# Substitutions in a nanobody against a Parcubacteria nucleotidyltransferase domain protein

Target sequence: MIKDEYIQQIKKVVEQVLGKKKVKVFLFGSATRQERFHDCGLGLVGKVSKPDVRRLQSIFEESVLPYKVDVVDFNQVSAVFKQNVFKQPIIWIKR

Starting nanobody (VHH): QVQLVQSGGGLVQAGGSLRLSCAASVRDIHFLGMGWYRQAPGKQRELVADIALSGDTNYADSGKGRFTISRDNAKNTVYLQMNRLKPEDTAVYYCHATRLGRGLEEAWGQGTQVTVSS

In silico complex, binder last:
Amino acid sequence: MIKDEYIQQIKKVVEQVLGKKKVKVFLFGSATRQERFHDCGLGLVGKVSKPDVRRLQSIFEESVLPYKVDVVDFNQVSAVFKQNVFKQPIIWIKR
Amino acid sequence: QVQLVQSGGGLVQAGGSLRLSCAASVRDIHFLGMGWYRQAPGKQRELVADIALSGDTNYADSGKGRFTISRDNAKNTVYLQMNRLKPEDTAVYYCHATRLGRGLEEAWGQGTQVTVSS
Repeated sequence: MIKDEYIQQIKKVVEQVLGKKKVKVFLFGSATRQERFHDCGLGLVGKVSKPDVRRLQSIFEESVLPYKVDVVDFNQVSAVFKQNVFKQPIIWIKR
Repeated sequence: QVQLVQSGGGLVQAGGSLRLSCAASVRDIHFLGMGWYRQAPGKQRELVADIALSGDTNYADSGKGRFTISRDNAKNTVYLQMNRLKPEDTAVYYCHATRLGRGLEEAWGQGTQVTVSS
């Protein structure tokens, strides 16, 4: 399960990029469930813009976090994918 | 080690204007928040203004309505336009930025003197 210090770092990045925009953000995938994981999903819902997705992805790719952060626009995924993600634990970053 | 290099400042008469600039020493670094602090003789360093990557701004009351912060994200540069300057604005102004490296990291500029004469 992802450590709180990394959650706080992710929260800071999200706040700086998205600010007051009406976008909700959550962590999903094995990072929320498993002791060992390599990837962390960062899901965005609401008024998501492509430039913001690219900015978030670029910042996380440039960082030295111990795992890969994949930024996902949930407006662009299938209904089945959403259902599968929301059947599992998520960690809210920005409501 | 990323350094912030400041320019601008100097002596100006009350009612005048100055524009402060601050840029990173390298261009391929992404900063999160950027901003300006100031410290007058005998006083604590205080926030003047900051600006997020989103463009959201925050101003201290002392400069609200007179100061404007902006940033150029492509150049890693932050600006402070100071209008209607007062002698009370006399201070050393410091630029500040944060980034995500191994964790959240801070960088400070060298400081620039602003002196407003009556």

The target was a polymerase beta nucleotidyltransferase domain-containing protein from the unclassified Parcubacteria group. The nanobody began against two helical stretches of it, around Q9 to V17 and I59 to E62, and the loops that follow them. CDR1 spanned both helices, CDR2 lay beside target Q16, and CDR3 reached from target Q9 across to the loop bearing S63, V64 and L65.

All structures were predicted, and every outcome came from comparing modelled interfaces, with nothing measured. Residues are numbered sequentially along each chain, without an antibody numbering scheme. Every substitution was in the nanobody, and each mutant was built on and compared with the reference, the best design up to that point.

## I29Y

I29Y, in CDR1, gave a better predicted binder. The isoleucine had made no lasting contact with the target, whereas the tyrosine packed against target E62, and the neighbouring nanobody H30 gained a backbone hydrogen bond to the same glutamate. The longer aromatic side chain probably covered the nonpolar stem of E62 and helped seat the loop. This mutant became the reference.

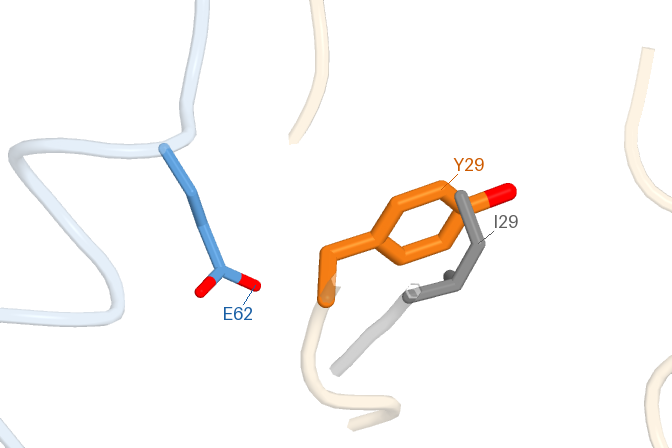
I29Y beside target E62, with the old side chain in gray, the new one in orange and target residues in blue. In every panel, a dashed line is a polar contact in that particular model; only those that persist from model to model count as bonds in the text.

## T98W

The CDR3 mutant T98W was a much poorer predicted binder. The threonine had only grazed target K12, and with tryptophan the complex could not be modelled with confidence. A residue with little contact may still have little room around it, and the bulky indole plausibly crowded the interface or the base of the loop.

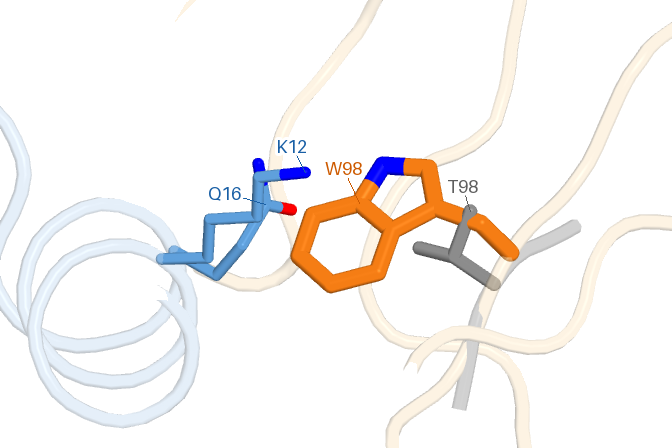
T98W with target K12 and Q16.

## I51A + L53Q

Combining I51A and L53Q in CDR2 left predicted binding essentially unchanged. A51 lost the isoleucine's faint contact with target Q16. Q53 kept the leucine's backbone hydrogen bonds to Q16 and its packing on Q16 and V17, and also reached target R55. Main-chain bonds can survive a change of side chain, which may explain the tolerance, although opposing effects of the two substitutions could not be excluded. Neither was kept.

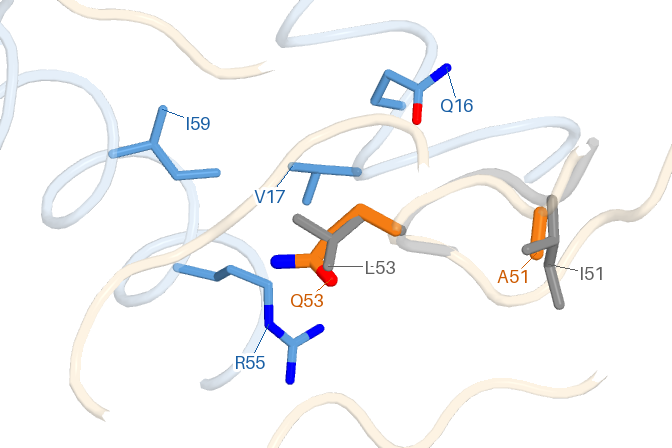
I51A + L53Q with target Q16, V17, R55 and I59.

## S54H

A better predicted binder came from S54H, in CDR2. The serine had contributed a main-chain hydrogen bond with target Q16. Histidine preserved it and added packing on Q16 and on G19, where the lack of a side chain can let a ring approach closely. This seemingly outweighed two losses nearby: nanobody A52 no longer packed on Q16, and L53 gave up its bond to the Q16 backbone. The reference now carried I29Y + S54H.

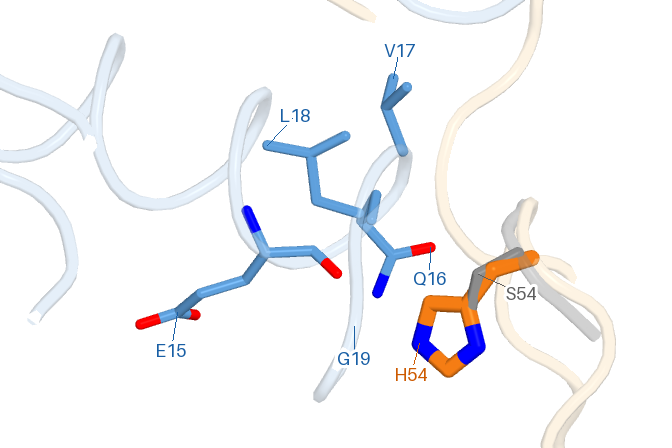
S54H with target E15, Q16, V17, L18 and G19.

## L32I

L32I, in CDR1, made the nanobody a far poorer predicted binder. The leucine had packed on target V13, Q16 and I59, bridging the two helices, and the mutant had no reliable bound arrangement. Isoleucine is equally large and similarly hydrophobic but branches nearer the backbone, so shape appeared to matter here.

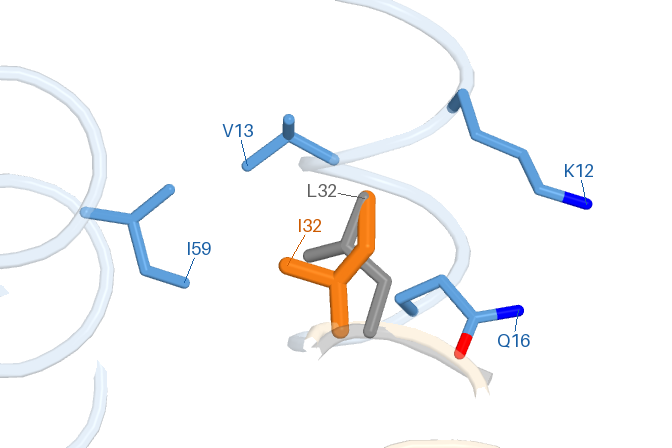
L32I with target K12, V13, Q16 and I59.

## L32Q

With L32Q, the design was also a much poorer predicted binder. No dependable complex replaced the one in which leucine lay against target V13, Q16 and I59. Glutamine has enough reach, but its polar amide was probably an unsuitable substitute for a branched hydrocarbon tip beside V13 and I59.

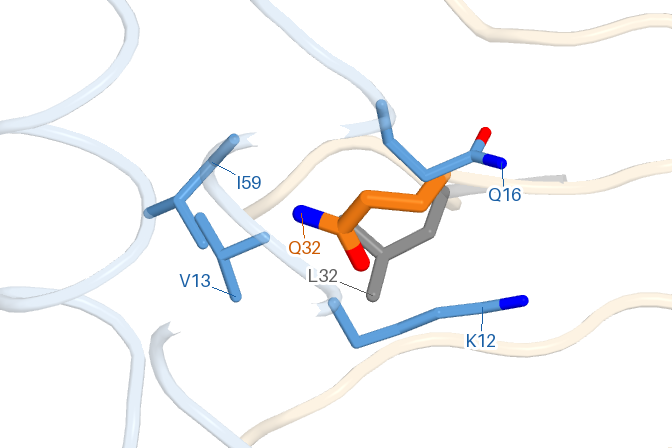
L32Q, laid onto the earlier design's pose, with target K12, V13, Q16 and I59.

## L100Y

The CDR3 substitution L100Y produced a far poorer predicted binder. In the reference, the leucine sat among target V13, I59, F60, S63 and L65, a largely hydrophobic cluster. The placement of the tyrosine mutant was uncertain. A long, rigid ring ending in a hydroxyl may not have fitted a space that suited a compact aliphatic group.

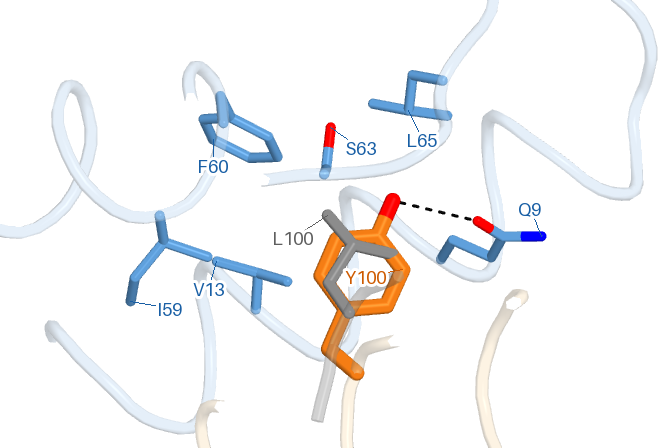
L100Y with target Q9, V13, I59, F60, S63 and L65.

## H30K

H30K, in CDR1, was a much poorer predicted binder. The histidine had packed on target I59 and E62 and hydrogen-bonded to E62 through both side chain and backbone. Lysine could in principle pair with that glutamate, yet no trustworthy complex emerged. The flat imidazole likely combined packing and a directed hydrogen bond in a way that a flexible charged chain could not.

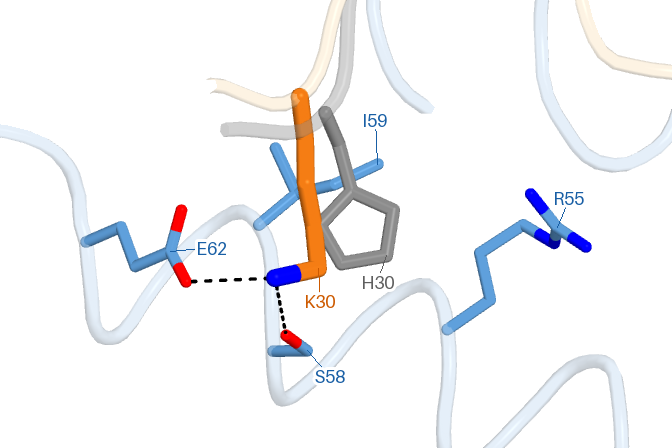
H30K with target R55, S58, I59 and E62.

## L100S

Placing serine in CDR3, as L100S, gave a far poorer predicted binder. The leucine's packing on target V13, I59, F60, S63 and L65 gave way to an unresolved binding mode. A small polar side chain would leave this hydrophobic space mostly empty. Together with tyrosine, it suggested that the position needed both a suitable volume and a nonpolar surface.

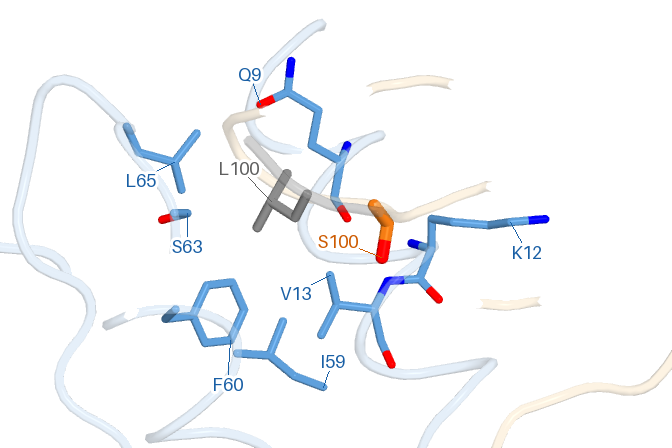
L100S, laid onto the earlier design's pose, with target Q9, K12, V13, I59, F60, S63 and L65.

## L32H

The CDR1 mutant L32H came out as a much poorer predicted binder. It could not be placed reliably on the target. A planar, polar ring differs from leucine in both shape and chemistry, and presumably could not reproduce its fit against target V13, Q16 and I59.

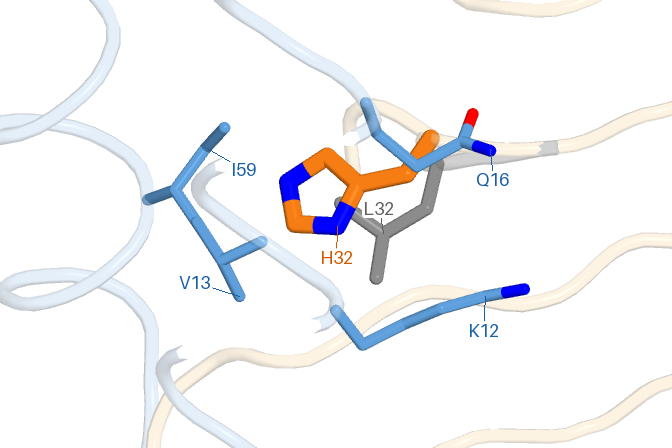
L32H, laid onto the earlier design's pose, with target K12, V13, Q16 and I59.

## R99N

R99N, in CDR3, yielded a far poorer predicted binder. The arginine had only brushed target E62, yet the asparagine mutant lacked a credible bound structure. The contacts did not explain so large an effect. Arginine might have supported the loop's conformation or offered longer-range attraction to the glutamate.

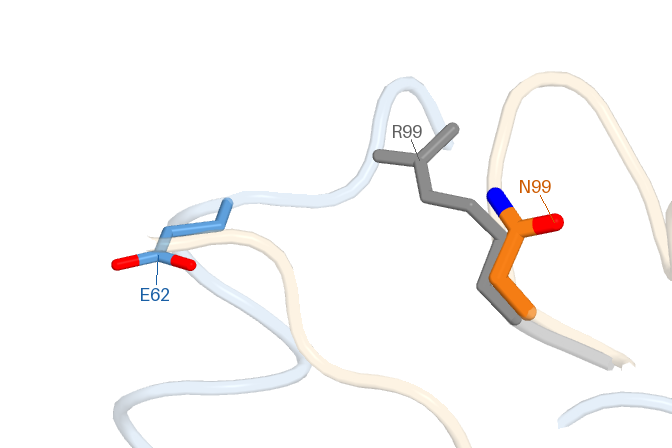
R99N with target E62.

## A52K

A52K, in CDR2, was a poorer predicted binder. Where alanine had scarcely met target Q16, lysine packed on E15 and Q16 and formed a salt bridge with E15, while nanobody H54 gained packing on V17. The added contacts did not account for the decline. Exposed salt bridges often bring little, because the charges must shed water and the lysine loses mobility. A52 was retained.

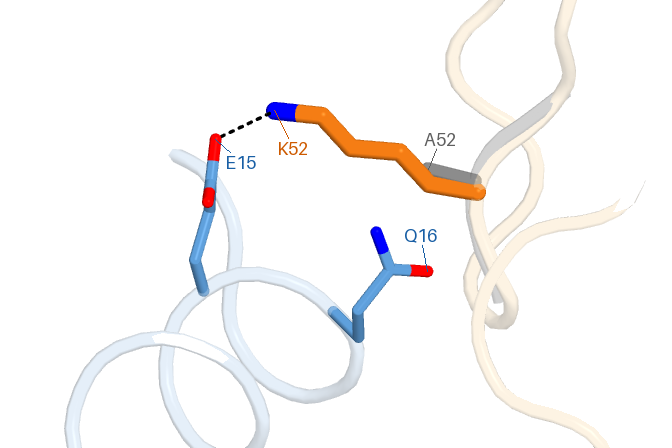
A52K with target E15 and Q16.

## L32T

Substituting threonine in CDR1, as L32T, resulted in a much poorer predicted binder. The modelling did not settle on a convincing complex. Threonine is short, polar and branched near the backbone, and probably could not span target V13, Q16 and I59. Like isoleucine, glutamine and histidine, it pointed to a need for leucine's particular shape and nonpolar character.

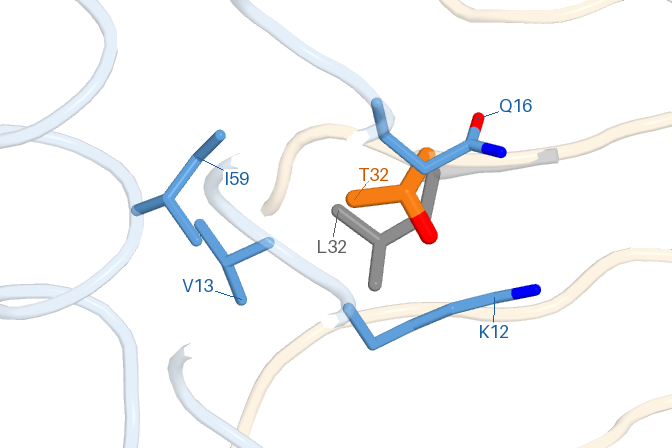
L32T, laid onto the earlier design's pose, with target K12, V13, Q16 and I59.

## G33W

G33W, in CDR1, was neither a better nor a poorer predicted binder. Tryptophan kept the glycine's backbone hydrogen bond to target Q16 and added packing on K12 and Q16, and nanobody H54 gained a hydrogen bond to E15. However, nanobody L32 lost its packing on target I59, and L104 lost its packing on Q9. There seemed to be room for the ring, but gains and losses may have cancelled. It was not carried forward.

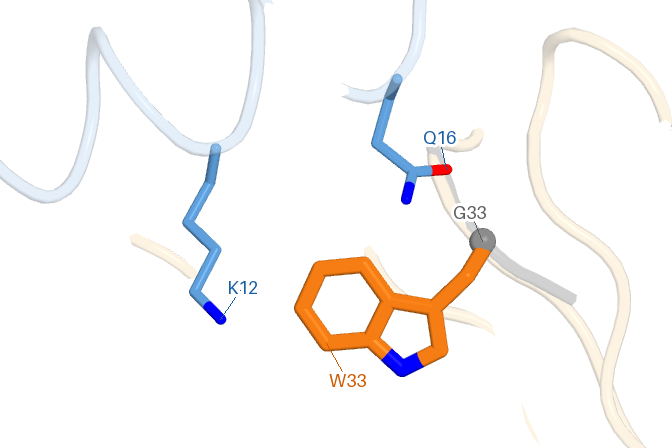
G33W with target K12 and Q16.

## D28G + H54S

Together, D28G in CDR1 and H54S in CDR2 made a poorer predicted binder. Position 28 stayed in marginal contact with target E62. S54 kept the main-chain bond with Q16 but lacked the histidine's packing on Q16 and G19, while nanobody A52 and L53 recovered their former contacts with Q16. Undoing the favorable S54H substitution was a likely cause, though a contribution from the more flexible G28 could not be separated out.

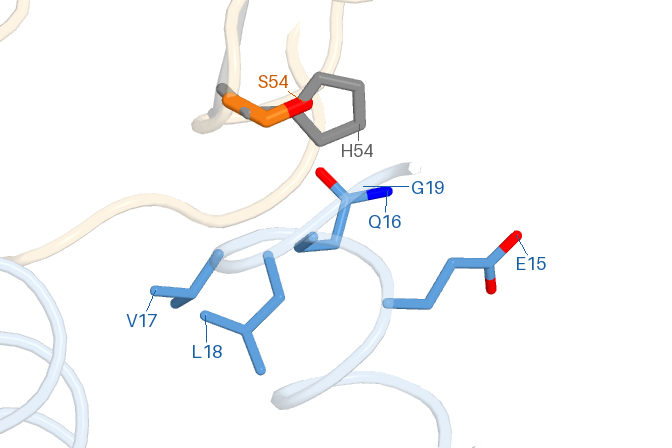
H54S with target E15, Q16, V17, L18 and G19.

## L104M

Predicted binding stayed about level with L104M, in CDR3. Methionine packed on target Q9 and K12 just as leucine had, although nanobody L32 lost its contact with V13. The flexible stems of glutamine and lysine can probably accommodate either of these similarly sized nonpolar residues. The reference kept L104.

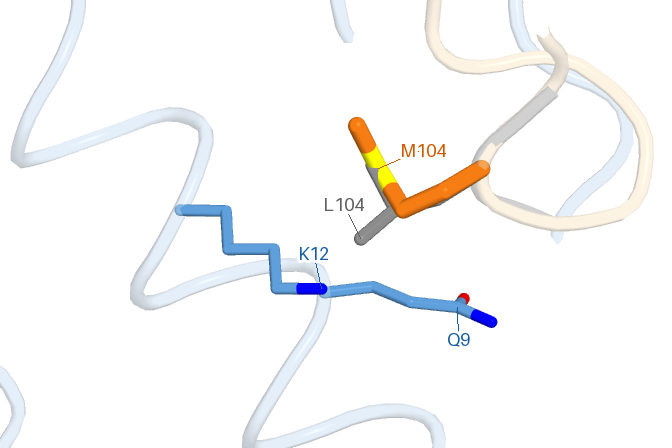
L104M with target Q9 and K12.

## D28T + G33T

The CDR1 pair D28T + G33T gave a better predicted binder. T33 retained the backbone hydrogen bond to target Q16 and added another through its hydroxyl. T28, like the aspartate, hardly contacted target E62, but it removed a negative charge near that glutamate. Elsewhere, nanobody H30 gained packing on target R55 and H54 a hydrogen bond to E15, while L32 lost its packing on V13 and I59.

Either the new polar contacts or reduced repulsion could have helped, and neither substitution was tested alone. Both joined I29Y + S54H in the reference.

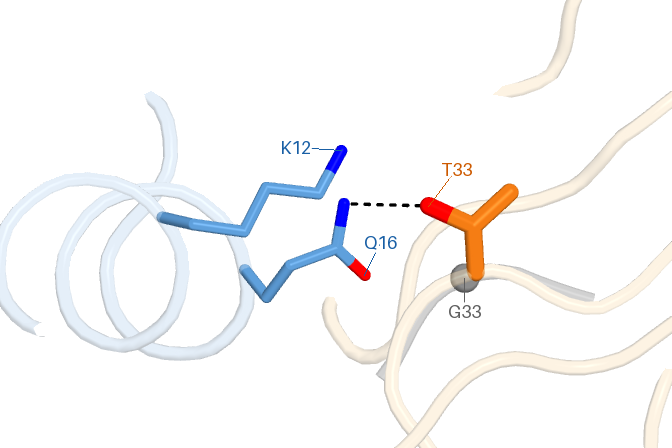
G33T with target K12 and Q16.

## H54L

In CDR2, H54L led to a far poorer predicted binder. By now the histidine hydrogen-bonded to both the side chain and the backbone of target E15, alongside its main-chain bond with Q16 and its packing on Q16 and G19. The leucine mutant had no well-supported binding mode. Serine had given a defined complex in earlier designs without those E15 bonds, so leucine's nonpolar, branched bulk may itself have been ill suited to this polar helix end.

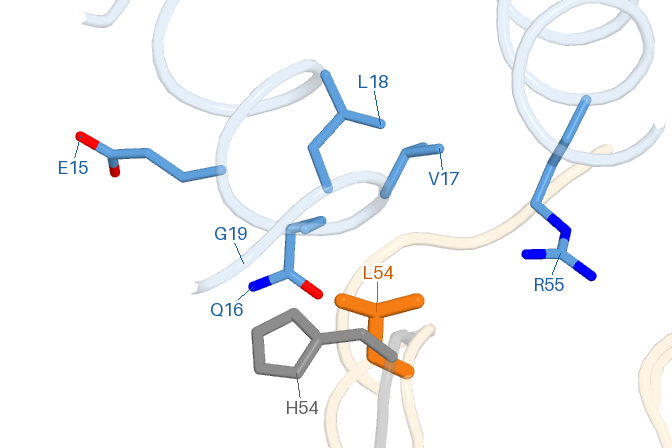
H54L with target E15, Q16, V17, L18, G19 and R55.

## L100F + R102F

The CDR3 mutant L100F + R102F was a much poorer predicted binder. Nanobody L100 had packed on target Q9, V13, I59, F60, S63 and L65, and R102 on V64. With both phenylalanines, the position of the nanobody became unreliable. An oversized ring at 100 would agree with the tyrosine result, but R102F was never tested alone and could have shared the responsibility.

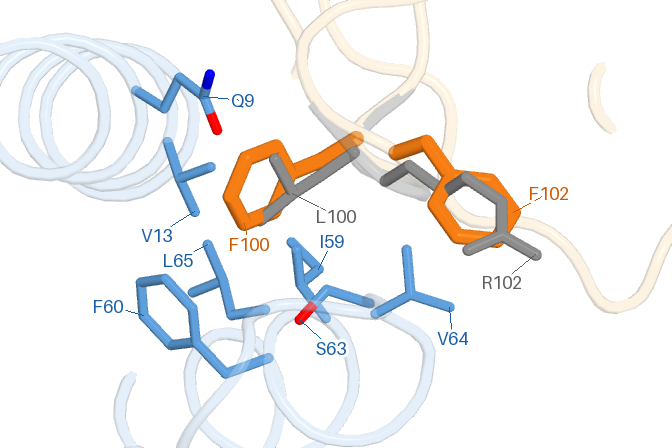
L100F + R102F with target Q9, V13, I59, F60, S63, V64 and L65.

## The resulting design

The best design overall carried D28T + I29Y + G33T + S54H. It was a far better predicted binder than the starting nanobody, and its modelled interface was of moderate confidence.

Final nanobody: QVQLVQSGGGLVQAGGSLRLSCAASVRTYHFLTMGWYRQAPGKQRELVADIALHGDTNYADSGKGRFTISRDNAKNTVYLQMNRLKPEDTAVYYCHATRLGRGLEEAWGQGTQVTVSS

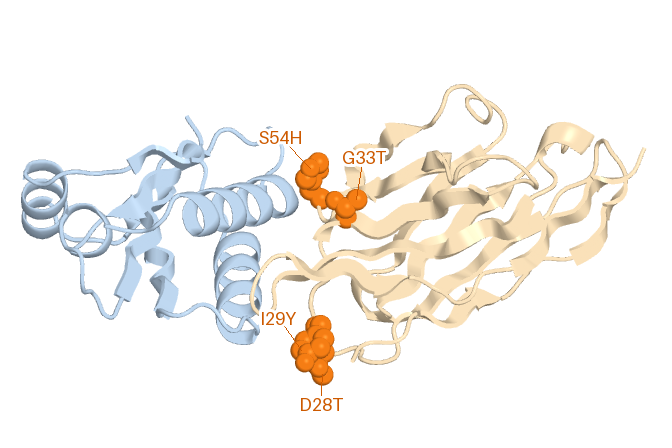
The whole final complex, with the target in pale blue, the nanobody in pale orange and the side chains that differ from the start as orange spheres.

## What the predictions favored at this site

The predictions favored leucine at nanobody position 100, in the hydrophobic patch formed by target V13, I59, F60 and L65. Next to it, G101 paired its backbone with target V64 and R102 packed on the same residue. Leucine was also preferred at 32 over every alternative tried, although those comparisons preceded the final design, in which it packed only on Q16. Position 104 accepted leucine or methionine against target Q9 and K12.

Around these nonpolar residues, the models favored side chains that could pack, hydrogen-bond or do both. Target Q16 was the hub, holding the backbones of nanobody residues 33, 53 and 54. Histidine at 54 added packing and bonds to target E15, and threonine at 33, introduced along with T28, added a bond to Q16. On the other helix, target E62 was served by histidine at 30 and tyrosine at 29.

The predictions argued against an aromatic or small polar residue at 100, replacement of L32, leucine at 54, and lysine at 30 or 52 despite the nearby target glutamates. They also disfavored tryptophan at 98 and asparagine at 99, positions whose light contact with the target had not made them safe to change.